# Binding the strands of a carboxypeptidase-like regulatory domain

A methionine, set in a short run of hydrophobic strand residues, is the landmark of this site. The target is a carboxypeptidase-like regulatory domain-containing protein from Parasphingorhabdus sp., possibly represented by just one domain, and the binder is a 94-residue minibinder. Every structure and outcome described here comes from prediction, and no affinity has been measured.

Target sequence: MNEPDLLIKGQVVGEDGHGIGQALVTVEGSVNFPEIAMITDDAGNFSVRLPLGDCTLQASAPDKRHGSLKICPRSGASFRIIVR

Starting binder: GVVRTRFRNPLLGEFEVDFDEDGRLAEHAAPLLPLAGDRTKYAFGFVALPDGRWRIYALERIEDNPYRALSRTVPNPSAAEVARTLDELLARLQ

Co-folded model of the target and the binder:
């Protein structure tokens, strides 16, 4: 059985904790990671299917704030990316 | 200051991007998205890299999230380079 893709949920927030809408979330990983991107909803939420393995999520807000988070996807995980 | 340049693209429509007076991309912006009833198939974005280079993304909506994304790193994009890069990435998505 191949390793399954995992559904990952996350939220992009500012330093004040408020969600950031219309942010671009991209995945930086090994060459085997998919070339995909997410756009956050009004509350800053996004979801994505990723294979097992380490990767970096990068978030870019419309107001020029950015942030990144190194993750290792696992079942049921959710993540918060802070932009500044 | 900032020099605002207007772009016109068959797939993305019309949009504006800010450049500094040295021709360097001055604004990191999320793609322009429709406000409601979204039918837009293509979008774009810019990501500043830690080393000072830029990554330009072209996005294609295939299904509900996520978007298919192609990108190119461009160290100091001019307006012409942004336009050309978006054209080339969008062509590869088609």

In the starting model, binder Tyr67 and Ala69 form backbone hydrogen bonds with target Ala37 and Glu35, pairing the molecules strand to strand. Binder Asn65 and Pro66 rest against target Met38. Nearby, binder Tyr57 and Leu59 cover target Leu24, and binder Arg55 forms a salt bridge with target Glu28.

Mutations always refer to the binder. Each variant is built on and compared with the baseline, the best design so far.

## The paired strand and adjoining sheet

Leu33Lys/Arg55Pro/Ala69His reduces predicted binding. The model cannot place this variant reliably. Leu33 had touched target Gln22 and Ile39, Arg55 supplied the salt bridge, and Ala69 lay against target Ile36. Proline removes a charge and a backbone hydrogen-bond donor, so it may disturb its strand, although its effect is not isolated.

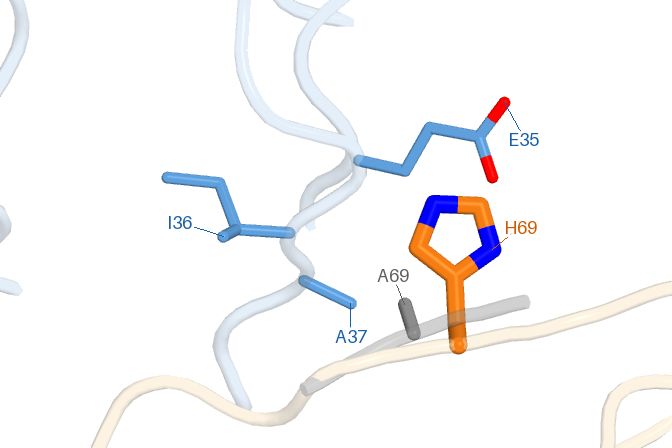
Ala69His beside target Glu35, Ile36 and Ala37, with the old side chain gray, the new one orange and target residues blue. Each close-up shows one of several predicted models, with close polar atoms joined by dashes; the text goes by what most predictions agree on, which may be fewer bonds.

His28Pro/Leu33Trp/Gly45Pro/Leu59Lys is far less likely to bind, by the model. Again, no dependable arrangement emerges. Binder His28 and Gly45 had only grazed target Lys64 and Leu24, respectively. Plausible liabilities include a proline within a strand, a bulky ring at position 33, and a charge where Leu59 met the hydrophobic target Leu24.

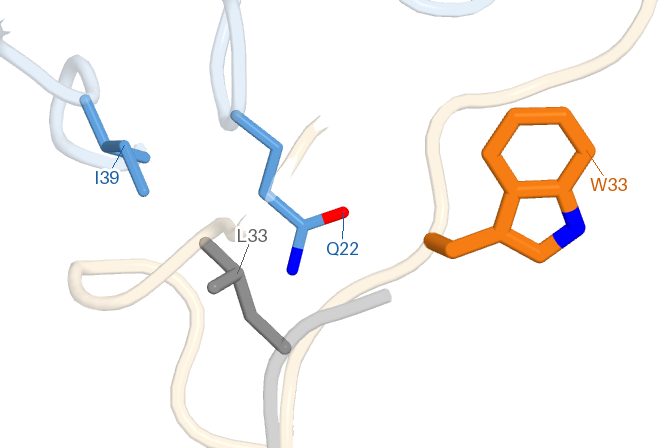
Leu33Trp, overlaid on the earlier pose, with target Gln22 and Ile39.

With Glu27Gln/Phe46Asp/Tyr67Leu/Ser71Leu, predicted binding is greatly reduced. Of the replaced residues, only Tyr67 had substantial contacts, pairing with target Ala37 and lying against Ile39. The new complex is too uncertain to interpret, though exchanging a strand phenylalanine for aspartate could destabilize the binder itself.

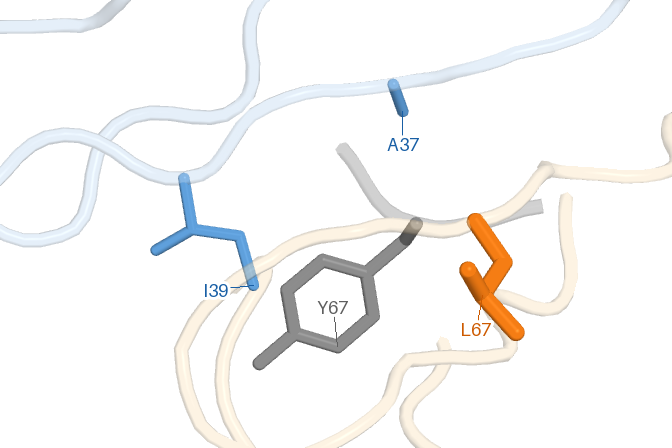
Tyr67Leu, overlaid on the earlier pose, with target Ala37 and Ile39.

Ala29Leu/Val47His/Arg55Lys leaves predicted binding essentially unchanged. Leu29 reaches target Lys64, and Lys55 preserves the salt bridge. Where valine made only glancing contact, His47 hydrogen-bonds to target Gln58 and Ser60 and touches His66. These additions bring no evident benefit, and the starting design remains the baseline.

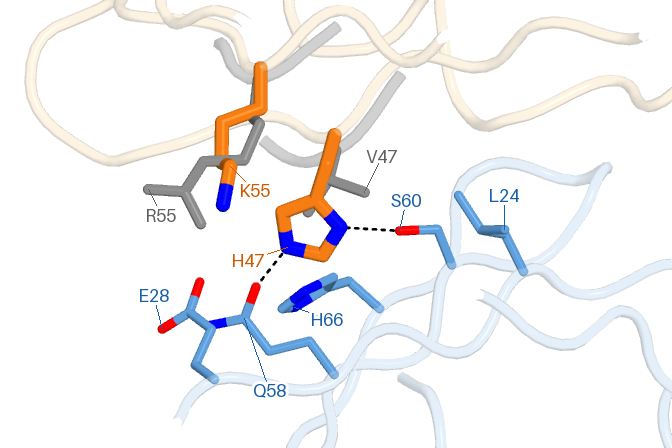
Val47His/Arg55Lys with target Leu24, Glu28, Gln58, Ser60 and His66.

His28Ile/Ala30Val/Phe46Tyr/Arg55Tyr makes binding less likely in the model. The binder shifts, and Ile28 settles against target Lys64, but position 30 loses target Pro62 and position 46 its faint contact with target Ser60. Tyr55 meets target Glu28 through a neutral hydrogen bond, which may be a poor substitute for the salt bridge.

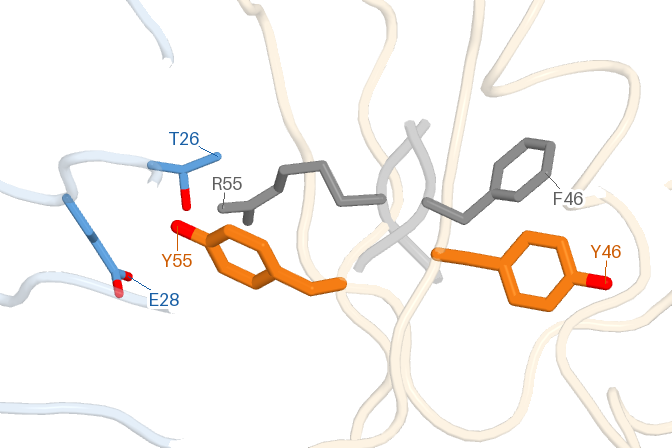
Arg55Tyr/Phe46Tyr with target Thr26 and Glu28.

For His28Leu/Ala30Ser/Leu59Asp, predicted binding is reduced. The binder docks differently, with neither Leu28 nor Ser30 holding the target, and Asp59 lies against target Ile39 instead of Leu24. As with the earlier lysine, a charge at position 59 may suit this hydrophobic surface badly.

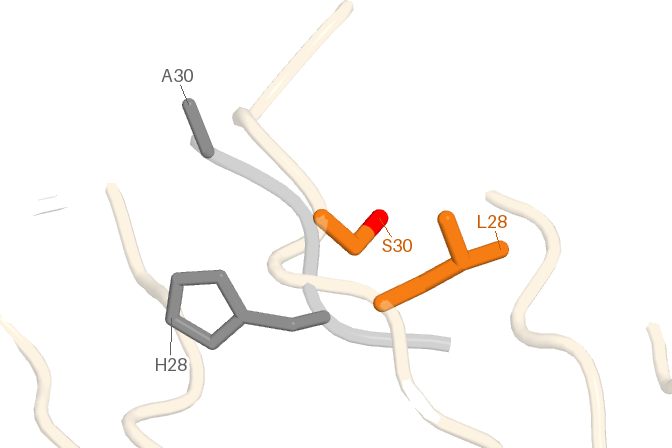
His28Leu/Ala30Ser, with the old binder overlaid on the new pose and no target residue close enough to draw.

Glu27Lys/Leu33Phe/Tyr67Gln is less likely to bind, by the model. No trustworthy placement is found. The mutations alter both Leu33 and Tyr67, which had covered target Ile39, and put a positive charge near target Lys64. Either poorer hydrophobic cover or repulsion could contribute.

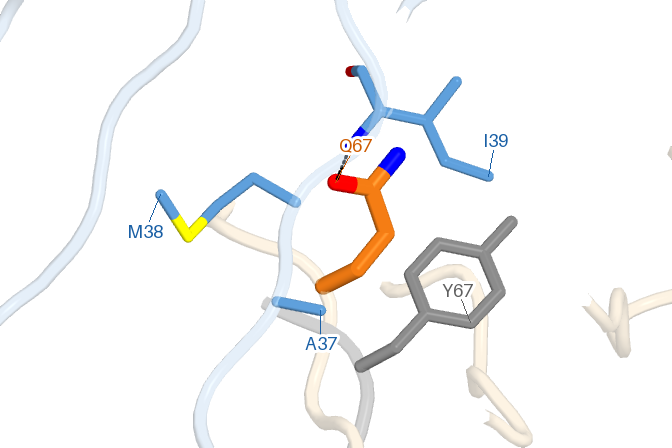
Tyr67Gln with target Ala37, Met38 and Ile39.

His28Thr/Asp51Asn/Ala83Arg has no appreciable effect on predicted binding. Threonine skims target Lys64 much as histidine did, while loop position 51 and helix position 83 stay clear of the target. The mutations are not carried forward.

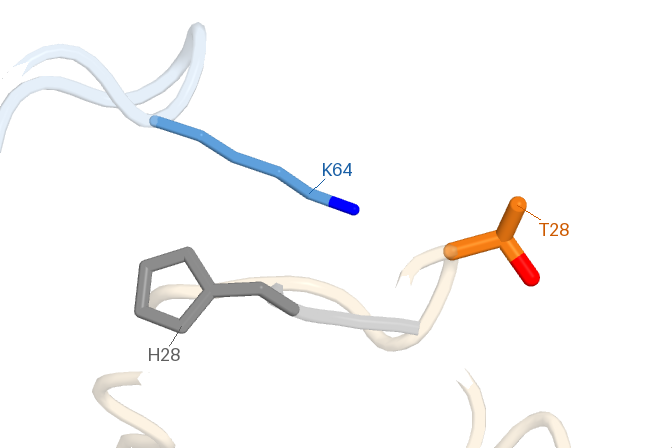
His28Thr near target Lys64, with the old binder overlaid on the new pose.

After Pro31Ala/Tyr67Met/Arg68Gln/Leu70Met, predicted binding is about the same. The pose, however, differs: Met67 pairs with the backbone of target Ile39 instead of Ala37, Gln68 brushes target Ala37 and Met38, and Met70 lies against target Glu35 and Ile36. Position 31 loses its light touch on target Leu24. Backbone pairing can evidently slide to another register, and the baseline stays.

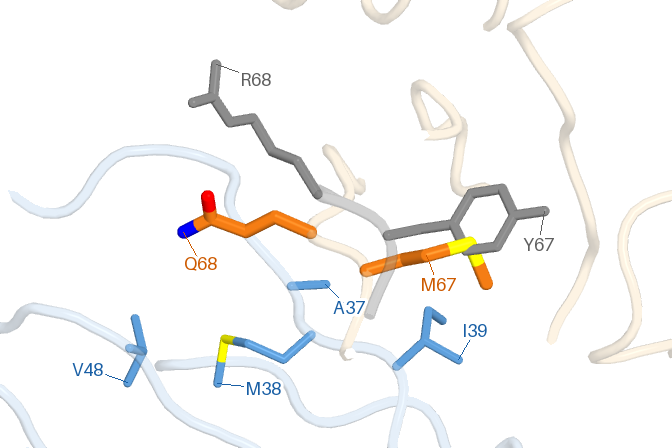
Tyr67Met/Arg68Gln with target Ala37, Met38, Ile39 and Val48, the old binder overlaid on the new pose.

## The sheet face and the region around target Lys64

Pro31Ile/Tyr57His/Ala69Asn improves predicted binding and becomes the baseline. Ile31, better suited to a strand than proline, rests on target Ser60. The smaller His57 keeps target Leu24 but releases Thr26, while Asn69 retains the backbone pairing and adds contact with target Ala37. Binder Ala48 also gains a hydrogen bond, involving backbone, with target His66. The sheet may sit more closely, though no single mutation can be credited.

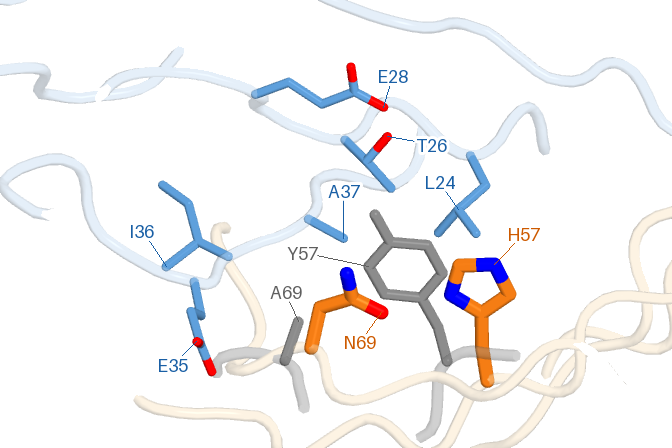
Ala69Asn/Tyr57His with target Leu24, Thr26, Glu28, Glu35, Ile36 and Ala37.

Predicted binding is reduced by Ile31Gln/Leu33Phe/Ala48Gln/Tyr67Ile. Gln31 leaves target Ser60, Phe33 leaves target Ile39, and Gln48 loses both target Lys64 and the bond to His66. Ile67 maintains the strand pairing, so the cost probably lies in those losses, which new contacts from binder Ala30 and Arg55 do not offset.

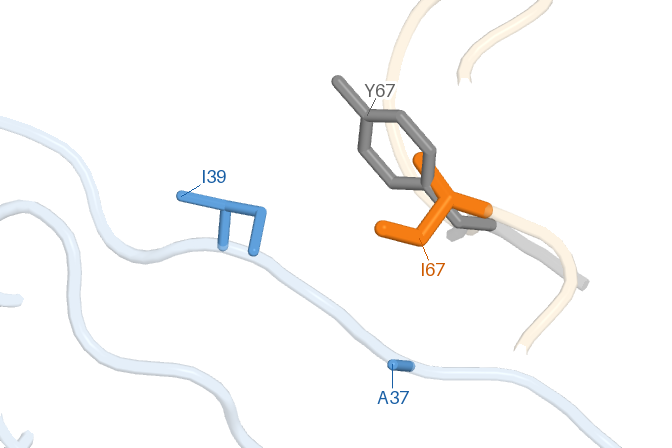
Tyr67Ile with target Ala37 and Ile39.

By the model, Val2Arg/Ile31Ala/His57Ser/Asn69Thr is less likely to bind. Ala31 and Ser57 appear too short to reach target Ser60 and Leu24, suggesting a loss of close fit across the sheet. Thr69 preserves the asparagine's contacts, binder Leu59 gains target Ala37, and position 2 remains outside the interface.

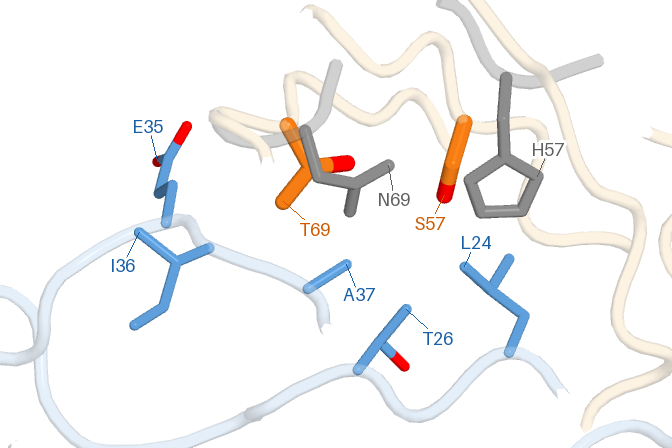
Asn69Thr/His57Ser with target Leu24, Thr26, Glu35, Ile36 and Ala37.

Glu27Asp/Ala48Arg/Asn65Asp reduces predicted binding. Although Asp27 gains a salt bridge with target Lys64, Arg48 loses both that lysine and target His66, perhaps through charge repulsion. Asp65 gives up target Met38 and the hydrogen bond Asn65 made to the backbone of target Ile39. Unlike asparagine, an aspartate side chain cannot donate such a bond.

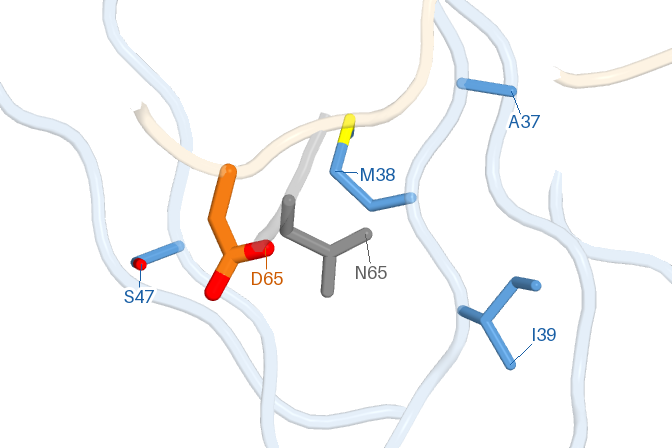
Asn65Asp with target Ala37, Met38, Ile39 and Ser47.

Ala30Leu/Ala48Trp/Thr73Ile is more likely to bind, by the model, and is carried forward. Trp48 lies against target Lys64, whose long aliphatic stem suits an aromatic ring, although the bond to target His66 is no longer seen. Neither Leu30 nor Ile73 holds the target steadily, so the contacts explain the gain only partly.

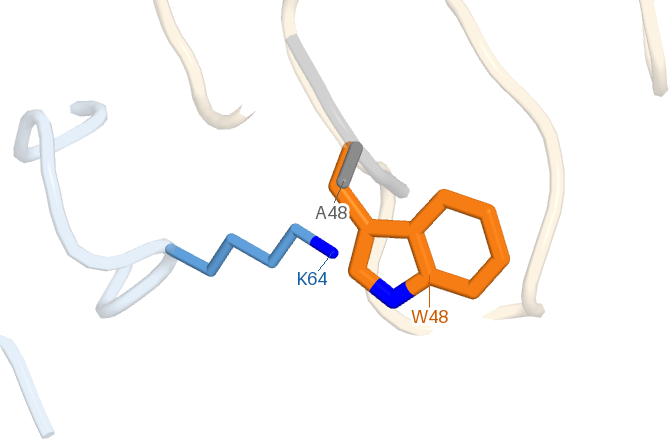
Ala48Trp beside target Lys64.

## The loops and the end of the paired strand

With His28Ala/Leu33Arg/Asp64Arg, the binder is much less likely to bind, by the model. The pose shifts, and binder Ile31 loses the contact it had by now formed with target Leu24. Binder His28 had brushed target Pro62, Asp63 and Lys64, whereas alanine grazes only the lysine. Neither arginine engages the target, and these modest changes hardly explain so large a fall.

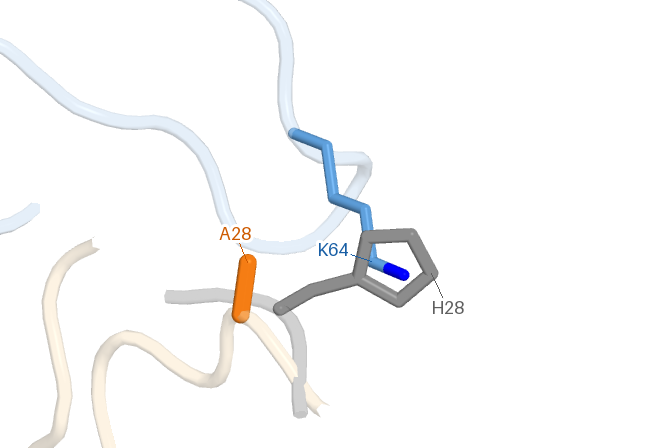
His28Ala near target Lys64, with the old binder overlaid on the new pose.

Leu33Arg/Gly45Ala/Leu70Phe/Ser78Thr improves predicted binding, giving a new baseline. Phe70 rests against target Glu35, which leucine only skimmed, and Ala45 just reaches target Leu24. Binder His28 now hydrogen-bonds to the backbone of target Ala61 and leans on Lys64, while binder Ile31 and Trp48 release target Leu24 and Lys64. Arg33 and Thr78 make no steady contact. Since Leu33Arg is tolerated here, it probably did not cause the preceding fall alone.

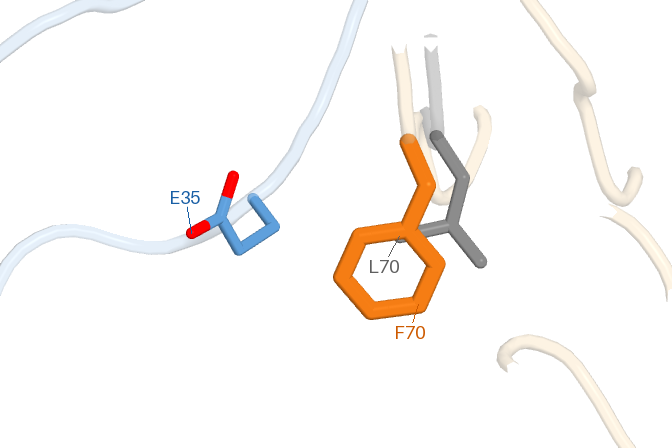
Leu70Phe beside target Glu35.

Ala45Phe/Arg55Lys/Pro66Ala/Asn69Ser is less likely to bind, by the model. Phe45 covers target Ala23 and Leu24, but the binder shifts and its His28 loses its hold. Lys55 grazes target Glu35 instead of Glu28. Ala66 and Ser69 both lose target Ile36, and Ala66 only skims target Met38. Backbone pairing at position 69 survives, suggesting that it needs side-chain support.

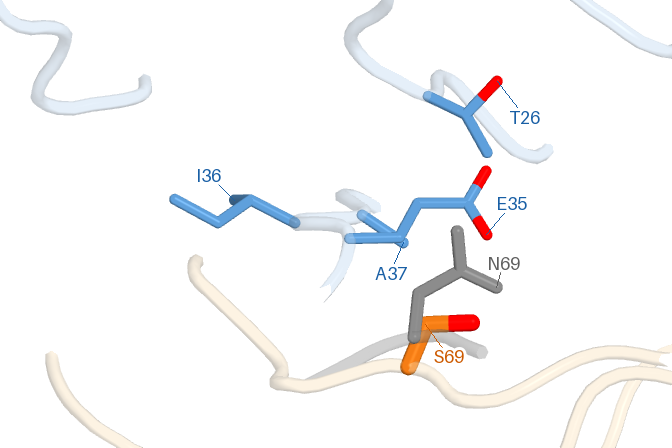
Asn69Ser with target Thr26, Glu35, Ile36 and Ala37.

Predicted binding is effectively unchanged by Ala29Pro/Leu32Val/Thr40Ser, which is not retained. None of these positions steadily touches the target, before or after. Binder His28 loses its contacts while binder Trp48 and Leu59 regain target Lys64 and Leu24, so these interactions may compensate for one another.

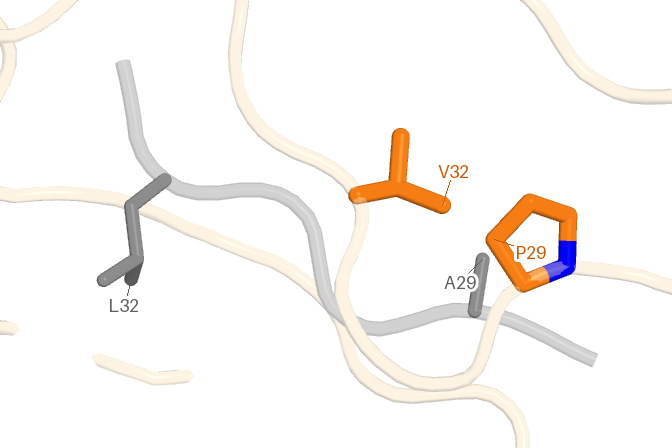
Leu32Val/Ala29Pro, with the old binder overlaid on the new pose and no target residue close enough to draw.

His28Asn/Arg68Leu/Asn69Arg greatly reduces predicted binding. Arg69 keeps the strand contacts and adds a salt bridge with target Glu35, but binder Phe70 loses that glutamate. Asn28 touches target Asp63 and Lys64 without the histidine's bond to target Ala61, and Leu68 remains marginal. The contacts do not fully account for the size of the loss.

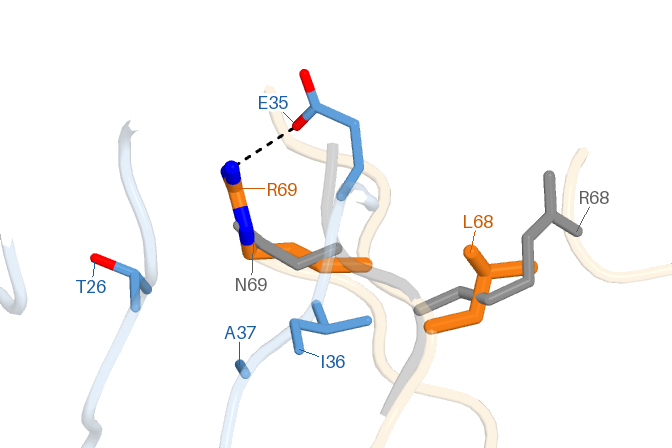
Asn69Arg/Arg68Leu with target Thr26, Glu35, Ile36 and Ala37.

## What the target asks of a binder

The best design combines Pro31Ile/Tyr57His/Ala69Asn, Ala30Leu/Ala48Trp/Thr73Ile and Leu33Arg/Gly45Ala/Leu70Phe/Ser78Thr. It is far more likely to bind than the starting design, by the model, and its interface is predicted with confidence.

Final binder: GVVRTRFRNPLLGEFEVDFDEDGRLAEHALILRPLAGDRTKYAFAFVWLPDGRWRIHALERIEDNPYRNFSRIVPNPTAAEVARTLDELLARLQ

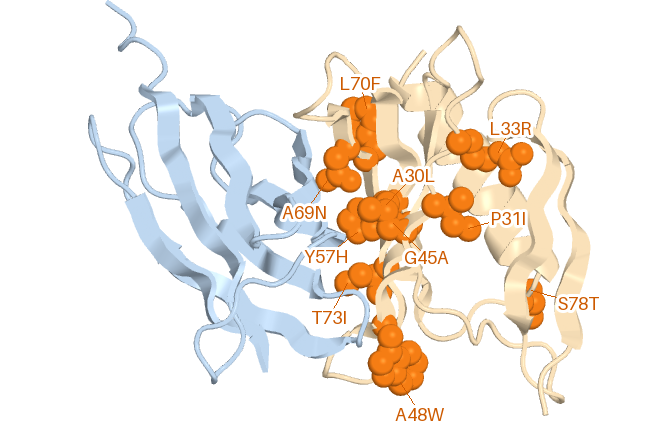
The final complex, with the target pale blue, the binder pale orange and side chains that differ from the start as orange spheres.

The predictions favor a binder strand paired through positions 67 and 69 with target Ala37 and Glu35, supported by side chains that cover the neighboring hydrophobic residues. Tyr67 lies on target Ile39, Asn69 on Ile36 and Ala37, and aromatic Phe70 on Glu35. In the preceding loop, Pro66 covers target Ile36 and Met38, and the neutral amide of Asn65 bonds to the backbone of target Ile39.

Across the sheet, the model favors a ring such as His57 that reaches target Leu24. Beyond it, binder His28 engages target Ala61, Pro62 and Lys64, while Trp48, through a backbone hydrogen bond in the final model, and Pro50 meet target His66. Position 48 appears to accept alanine or tryptophan more readily than glutamine or arginine.

Because mutations were made in groups, the cautions are inferences. The predictions disfavor proline at binder positions 45 and 55, charge at 59, aspartate at 46 or 65, and shorter side chains at 57 and 66. They also discourage gaining a salt bridge at the expense of close packing or hydrogen bonds to the target's backbone.